# A nanobody against a phage repressor protein

The starting design is a 123-residue nanobody that lies across helices and loops of its target, a phage repressor protein.

Target sequence: MLDFRAEAVLELLVDSELALPPTPIHENLRLDGETFSKRTVHRKLGLLVEEGYAERVLNGKGYYRAAEPGYELVEE

Starting design: QVQLVESGGGLVQPGGSLRLSCAASGFTFSDHAMTWVRQAPGKGPEWIATILRDGSKYYDDSTKGRFTISRDNAKNTLYLQMTSLKPEDTALYYCAKLRSKLASDPPDSKSYRGPGTQVTVSS

Folding the sequences together gives this model.
């Protein structure tokens, strides 16, 4: 079960189909009215990777994209 | 209906420059973050840059200093100025609208991307 912050991050990755670093993710959510910090976004990305819903890409660059289980979770 | 149409691609020699445009319609352009992405044959999408609705700009390190993202909200157009082009920059370049729940127009609940414009850097 993902909390609402982790779910918001995952939904953006799934919806966009992009590999994104934390900064544009955070700033897009902030402009949508979310108040949680960039640190929280980074922590939620780490959780999503640990749970298998997202993956790090572009080795060493800190980009994240949704993995297949993440697409399945959002699109159910 | 949301439309994004990229243009300005083509064949260019290494060291050359191109300016890509992305014409947007069907949504309130000024309310959305806009993004450039590229995809080379047989590879996944590669993020290049994002410009937020307040004009803040963020770049991938591999093209930083060579590529500049900008927007003209009066013309509903996103731009990518590319300089010092290299063969490894060869790819399909497309723009994307990121979702915004605070946007004023109905088709704003989803991200959307255009069909792309081809950039080929070769001698």
């Amino acid at each position: 079960m993902l909390d609402f912050r982790a779910e918001a991050v995952l939904e953006l990755l799934v919806d966009s189909e992009l590999a994104l670093p934390p900064t544009p993710i955070h700033e897009n959510l902030r402009l949508d009215g979310e108040t949680f910090s960039k640190r929280t976004v980074h922590r939620k990305l780490g959780l999503l990777v640990e749970e298998g819903y997202a993956e790090r890409v572009l080795n060493g660059k800190g980009y994240y994209r949704a993995a297949e289980p993440g697409y399945e979770l959002v699109e159910e | 209906q949301v439309q994004l149409v990229e243009s300005g691609g083509g064949l260019v020699q290494p060291g050359g420059s191109l300016r890509l445009s992305c014409a947007a319609s069907g949504f309130t352009f000024s309310d959305h973050a806009m993004t450039w992405v590229r995809q080379a044959p047989g590879k996944g999408p590669e993020w290049i840059a994002t410009i937020l609705r307040d004009g803040s700009k963020y770049y991938d390190d591999s093209t930083k200093g060579r590529f500049t993202i900008s927007r003209d909200n009066a013309k509903n157009t996103l731009y990518l100025q590319m300089t010092s082009l290299k063969p490894e920059d060869t790819a399909l370049y497309y723009c994307a609208k990121l979702r915004s729940k605070l946007a004023s127009d109905p088709p704003d609940s989803k991200s959307y991307r255009g069909p792309g414009t081809q950039v080929t850097v070769s001698s």

The nanobody's framework supplies a largely hydrophobic footing: its Val37 meets target Leu18, and its Trp47 rests against target Leu20, Pro21, Pro24 and Tyr63. Nearby, binder Asp60 pairs with target Lys61. The CDR2 loop follows the target's helical surface from Thr23 to Leu31, while CDR3 reaches target Leu12, Asp15, Ser16, Asn28 and Asp32.

All structures and binding outcomes here come from computational prediction, not measurement. Residues are numbered sequentially along each chain, without an antibody scheme. Each mutant of the binder is built on and compared with the baseline, the best design so far.

## CDR3 and its neighbours

Problem 1. L52Y changes a CDR2 leucine lying against target Glu27. R99D changes a CDR3 arginine that touches target Leu12 and Asp15 and hydrogen-bonds through its backbone to target Asn28. Is the pair neutral as far as binding goes?

Solution. No, it is predicted to be detrimental, and the baseline stands. No reliable binding arrangement emerges. Repulsion between the new aspartate and target Asp15 is plausible, but the bulkier tyrosine could also be responsible.

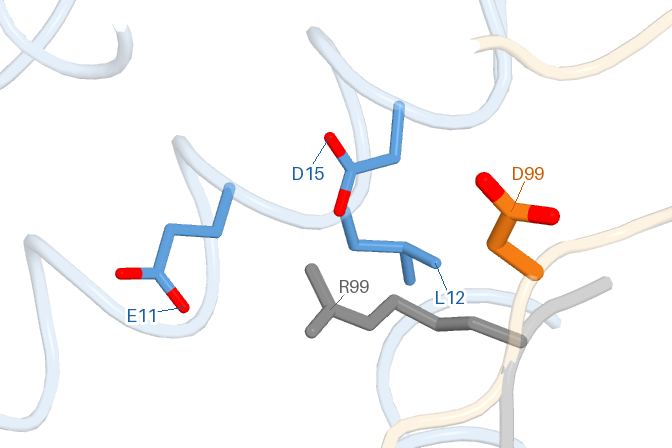
R99D, with the old side chain in gray, the new one in orange and target Glu11, Leu12 and Asp15 in blue. Only one of the repeated predictions is pictured each time, with dashes for its possible hydrogen bonds; the discussion ignores those that don't recur across predictions.

Problem 2. R99K keeps the positive charge of binder Arg99 beside target Leu12 and Asp15. If this mutant were made, would it lose grip on the target?

Solution. No, its predicted grip stays about the same, so arginine remains. Lysine forms a salt bridge with target Glu11 and keeps the Asp15 and Asn28 contacts, but leaves Leu12. The gain and loss may cancel.

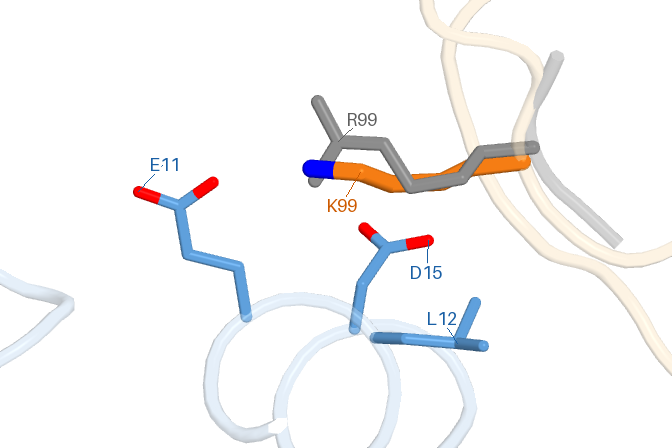
R99K beside target Glu11, Leu12 and Asp15.

Problem 3. CDR3 Ser111 sits against target Asp15 and Ser16, hydrogen-bonding to the aspartate through both side chain and backbone. Would you expect S111A to destabilise the complex?

Solution. No, computed stability is about the same, and the mutation is not kept. Alanine touches both target residues and bonds backbone to backbone with Asp15. Elsewhere, binder Arg53 gains a hydrogen bond to target Leu31, and binder Leu98 reaches target Ser16. The serine hydroxyl appears dispensable.

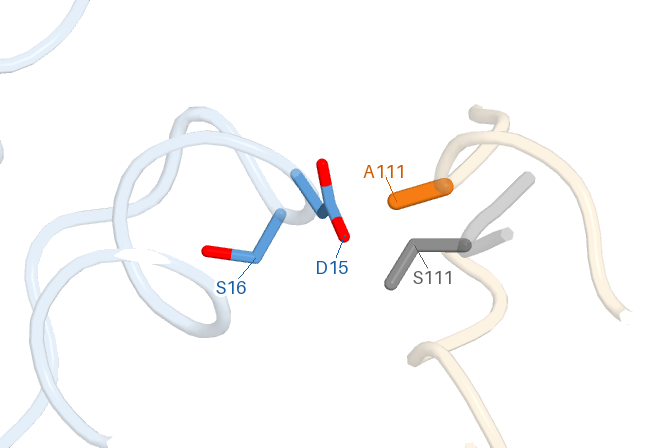
S111A beside target Asp15 and Ser16.

Problem 4. T35S trims a CDR1 threonine that grazes target Leu18, while R99N replaces the arginine against target Leu12 and Asp15 with a short amide. Is the combination favourable or unfavourable for binding?

Solution. Neither; it looks neutral in the prediction, and the baseline stays. The serine still grazes Leu18. The asparagine leaves Leu12, keeps its backbone bond to target Asn28 and hydrogen-bonds to Asp15, while binder Ser111 loses its bonds to that aspartate. CDR2 gains contacts with target Asn28 and Leu31. Position 99 seems not to need a positive charge.

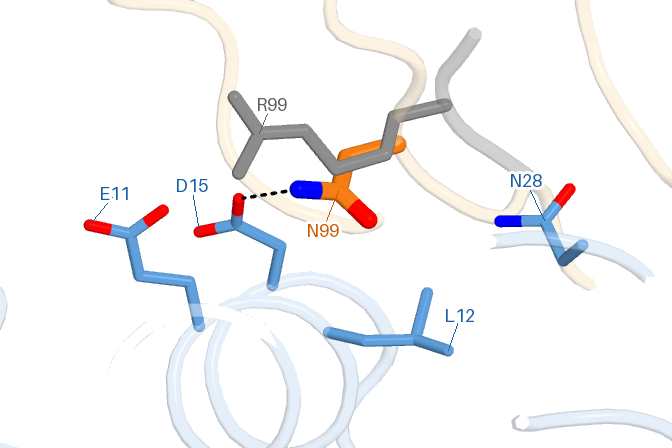
R99N among target Glu11, Leu12, Asp15 and Asn28.

Problem 5. T35F and S111W put large aromatic groups in place of the threonine skimming target Leu18 and the serine bonded to target Asp15. Does this mutant hold onto the target as well as before?

Solution. No, it is predicted to hold on less well and is dropped. Without a trustworthy model of the complex, the cause is uncertain, though either ring might crowd a space suited to a small residue.

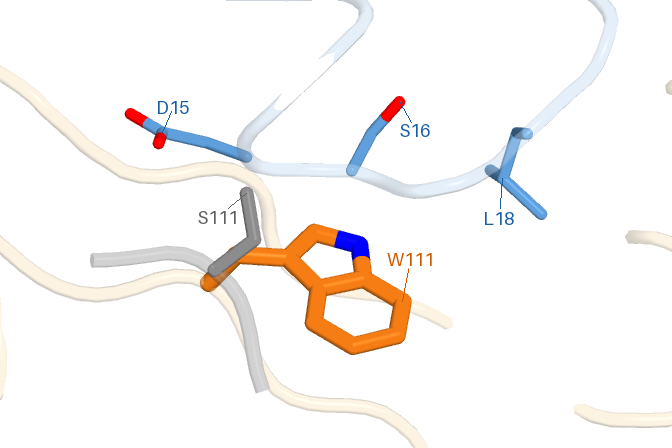
S111W near target Asp15, Ser16 and Leu18.

Problem 6. CDR3 Lys101 and Leu102 both touch target Asp32, and the lysine's backbone hydrogen-bonds to it. Do K101R and L102M together strengthen or weaken the complex?

Solution. They do neither in the prediction and are not carried forward. The Asp32 contacts persist, and the arginine adds a salt bridge with target Glu11 and packing against target Phe4 and Ala8. The contacts do not explain why these additions bring no benefit.

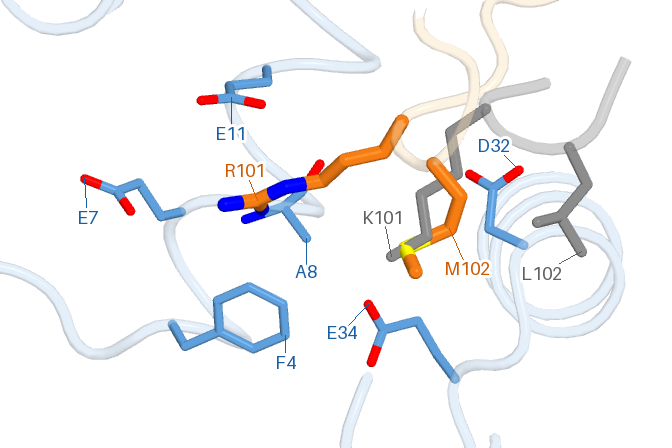
K101R and L102M near target Phe4, Ala8, Glu11 and Asp32, with the old binder laid onto the new pose.

## The target helix around Pro24 and Asn28

Problem 7. CDR2 Thr50 rests on target Pro24. Is T50D a neutral change for binding?

Solution. No, it is predicted to be strongly detrimental, so threonine stays. The mutant cannot be placed reliably on the target. Aspartate would probably shed water to sit against a nonpolar proline ring that offers its charge nothing in return.

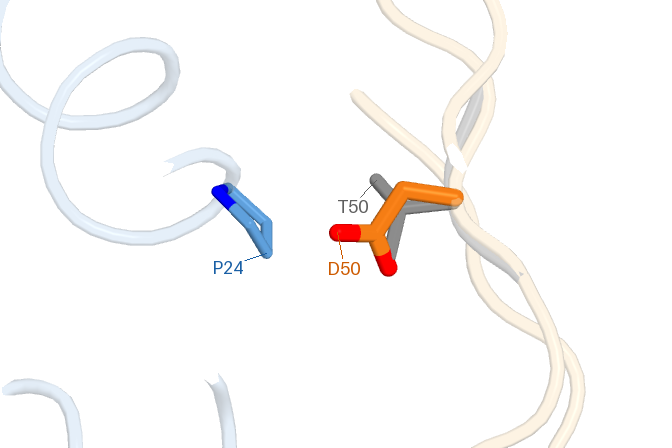
T50D beside target Pro24, with the mutant laid onto the earlier design's pose.

Problem 8. CDR2 Tyr58 lies against target Thr23 and Glu27. With the larger ring of Y58W, would the binder lose grip?

Solution. No, its modelled grip is about the same, and tyrosine is retained. Tryptophan keeps the Thr23 contact but loses Glu27, suggesting that the site accommodates extra aromatic surface without making use of it.

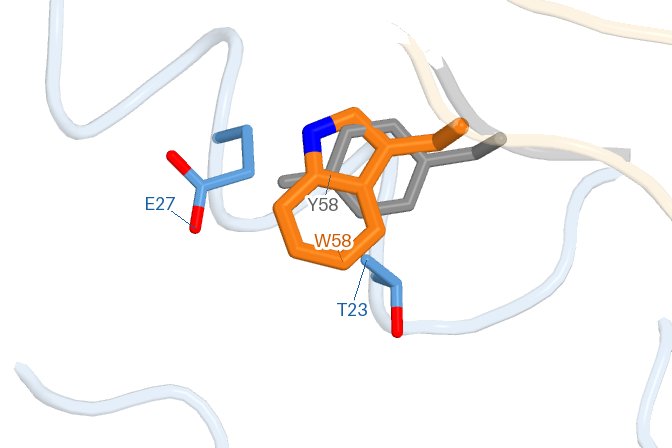
Y58W beside target Thr23 and Glu27.

Problem 9. CDR3 Leu98 packs against target Asn28. Would you expect L98T to destabilise the complex?

Solution. Yes, the predicted destabilisation is large, and the mutant is discarded. No dependable bound structure is available. The shorter, more polar, beta-branched threonine may leave a gap or disturb the loop that presents the neighbouring backbone to Asn28.

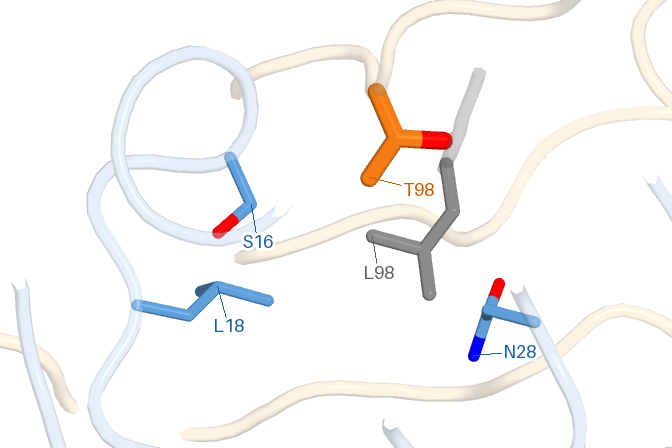
L98T near target Ser16, Leu18 and Asn28.

## The loops facing target Asp15 and Asp32

Problem 10. R99P puts a rigid, uncharged ring where arginine touches target Leu12 and Asp15 and makes a backbone bond to target Asn28. Does it strengthen or weaken the complex?

Solution. It is predicted to strengthen it, and this mutant becomes the baseline. Proline preserves those contacts and adds target Ser16. Binder Thr35 settles against target Leu18, and binder Arg53 bonds to target Leu31 and Asp32, although binder Ser111 lets go of Asp15. Since the lysine and asparagine mutants bring no gain, the benefit may come from proline holding CDR3 in a suitable shape.

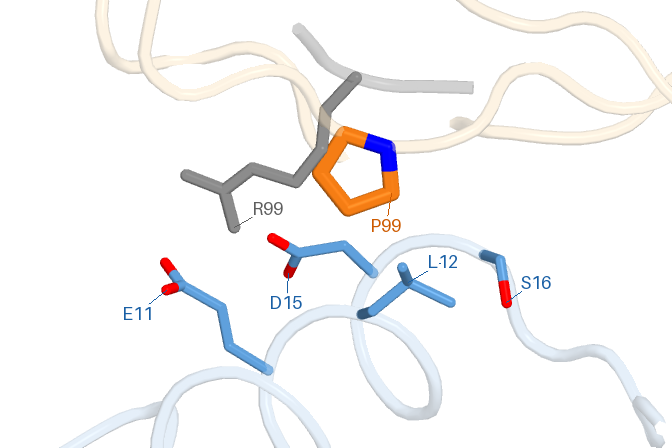
R99P among target Glu11, Leu12, Asp15 and Ser16.

Problem 11. CDR2 Arg53 now touches target Leu31, hydrogen-bonds to its backbone and forms a salt bridge with target Asp32. CDR3 Ala96 meets target Leu18. Is R53K with A96L favourable or unfavourable for binding?

Solution. Very unfavourable in the prediction, so neither mutation is kept. The binder has no convincing placement. Lysine may fail to reproduce arginine's forked bonding, or leucine may collide with Leu18; the pair does not separate these possibilities.

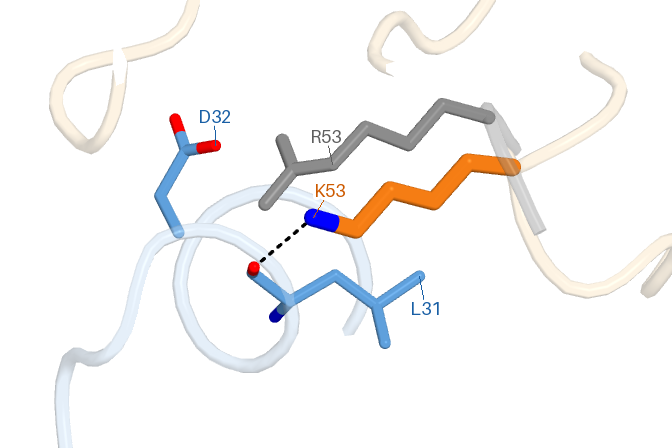
R53K beside target Leu31 and Asp32.

Problem 12. In this baseline, binder Ser111 has no lasting contact with the target. Does S111G, which removes its side chain, still hold on as well?

Solution. Yes, and it is predicted to hold better, so S111G joins R99P in the baseline. Glycine makes a backbone-to-backbone hydrogen bond with target Asp15. Alanine makes that bond in the starting background without benefit, so glycine's advantage may lie in reaching it with less strain.

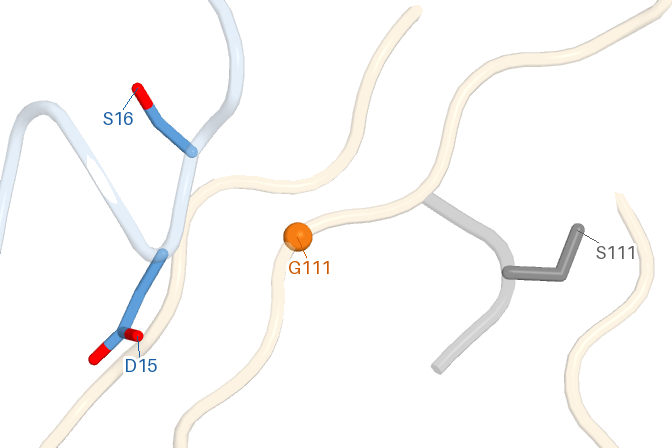
S111G near target Asp15 and Ser16, with the old binder laid onto the new pose.

Problem 13. CDR3 Ser109 only brushes target Asp15. Is S109H neutral as far as binding goes?

Solution. Yes, it is computed to be about neutral, and serine stays. Histidine's contact with Asp15 is just as marginal, suggesting that this position is too peripheral for the swap to matter.

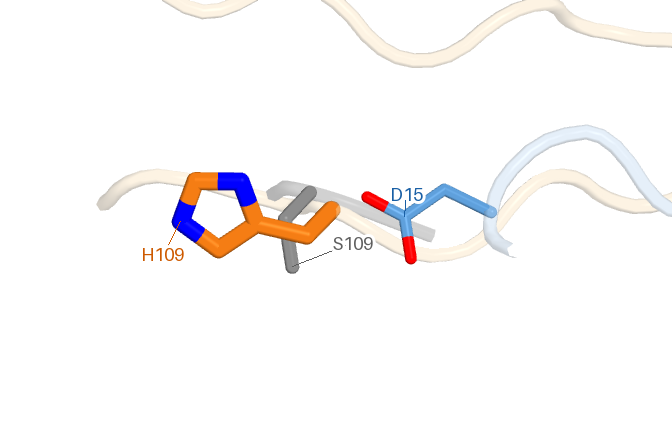
S109H near target Asp15.

Problem 14. K57T changes a CDR2 lysine with no persistent target contact. G111S returns serine to the position where glycine bonds to the backbone of target Asp15. Would this mutant lose grip?

Solution. Yes, its grip is expected to loosen, and the baseline is unchanged. The threonine makes no stable contact either, while serine keeps the backbone bond and adds packing and a hydrogen bond to target Ser16. These contacts do not explain the decline. Losing glycine's flexibility would fit the S111G result, but K57T may contribute.

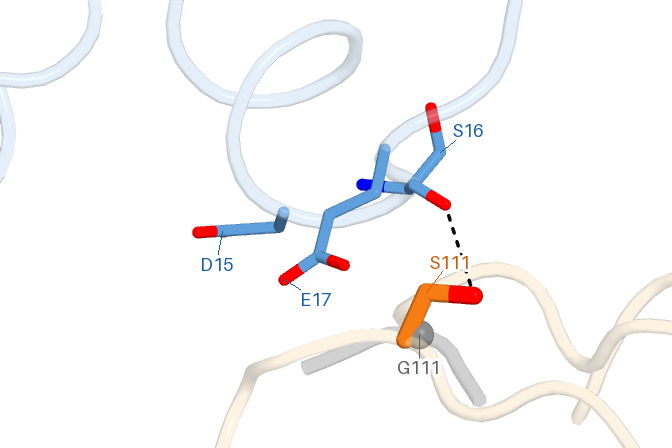
G111S beside target Asp15, Ser16 and Glu17.

## The surface around target Thr23 and Glu27

Problem 15. Y58R replaces the CDR2 ring resting on target Thr23 and Glu27 with a flexible, positive side chain. Would you expect it to destabilise the complex?

Solution. No, predicted stability stays about level, and the mutation is not adopted. Arginine keeps both contacts and forms a salt bridge with Glu27. The cost of desolvating and ordering it may offset that attraction.

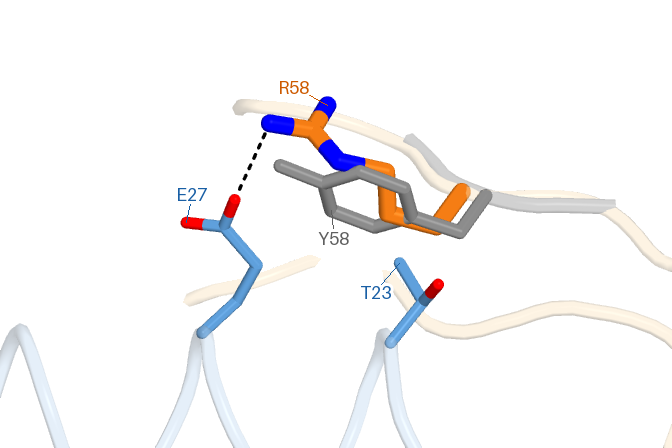
Y58R beside target Thr23 and Glu27.

Problem 16. A33G removes a CDR1 methyl group that scarcely reaches target Asn28. Y58F removes the hydroxyl from the ring against target Thr23 and Glu27. Is the pair favourable or unfavourable for binding?

Solution. Strongly favourable in the prediction, and both mutations enter the baseline. Phenylalanine keeps the old contacts and adds target Pro24, glycine remains at the fringe of Asn28, and binder Asp54 gains a salt bridge with target Arg30. A less polar ring may sit better on the helix, or glycine may let the loops settle. Neither mutation is tested alone, so the credit belongs to the pair.

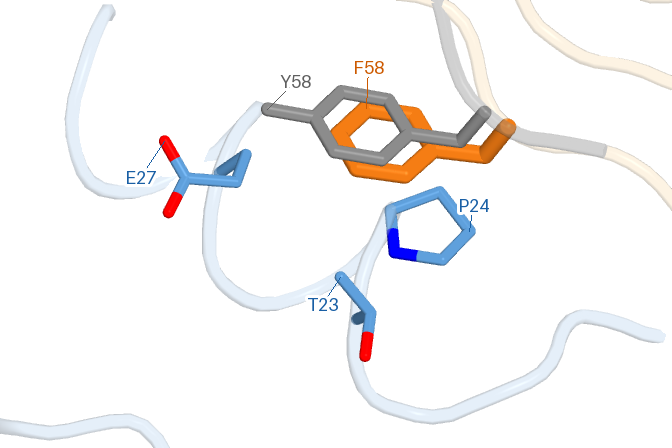
Y58F against target Thr23, Pro24 and Glu27.

## The whole interface

The best design carries A33G, Y58F, R99P and S111G. It is predicted to bind far better than the start, with a confidently modelled interface.

Final design: QVQLVESGGGLVQPGGSLRLSCAASGFTFSDHGMTWVRQAPGKGPEWIATILRDGSKFYDDSTKGRFTISRDNAKNTLYLQMTSLKPEDTALYYCAKLPSKLASDPPDSKGYRGPGTQVTVSS

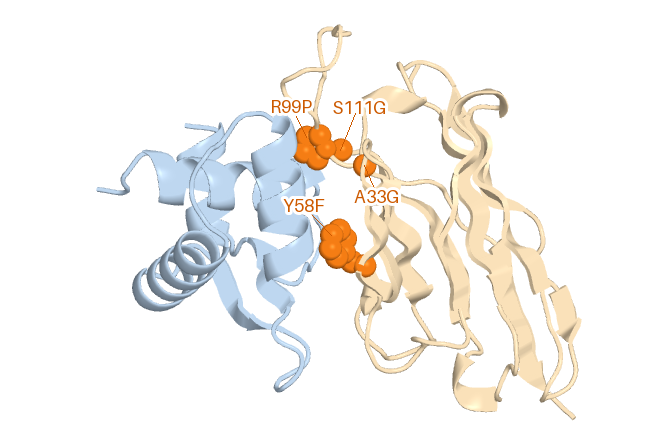
The final complex, with the target in pale blue, the binder in pale orange and side chains that differ from the start as orange spheres.

The predictions favour a largely nonpolar centre: binder Trp47, Thr50 and Phe58 cover the target patch around Leu20, Pro21 and Pro24, while binder Thr35 and Ala96 meet target Leu18. Complementary charges surround it. Binder Glu46 and Asp60 pair with target Lys61, and binder Arg53, Asp54 and Lys101 pair with target Asp32, Arg30 and Glu11, respectively.

In CDR3, they favour leucine at 98, proline at 99 and glycine at 111, with the loop's backbone bonding to target Asp15, Asn28 and Asp32. Binder Gly33 and Phe58 are supported as a pair.

They argue most directly against aspartate at binder position 50 and threonine at 98. Evidence from paired mutations also cautions against added bulk at 35, 52, 96 or 111, lysine at 53 and aspartate at 99. Mutants with new salt bridges from 58, 99 or 101 bring no clear predicted gain, so this target appears to reward close fit and suitable loop shape more than additional charge pairs.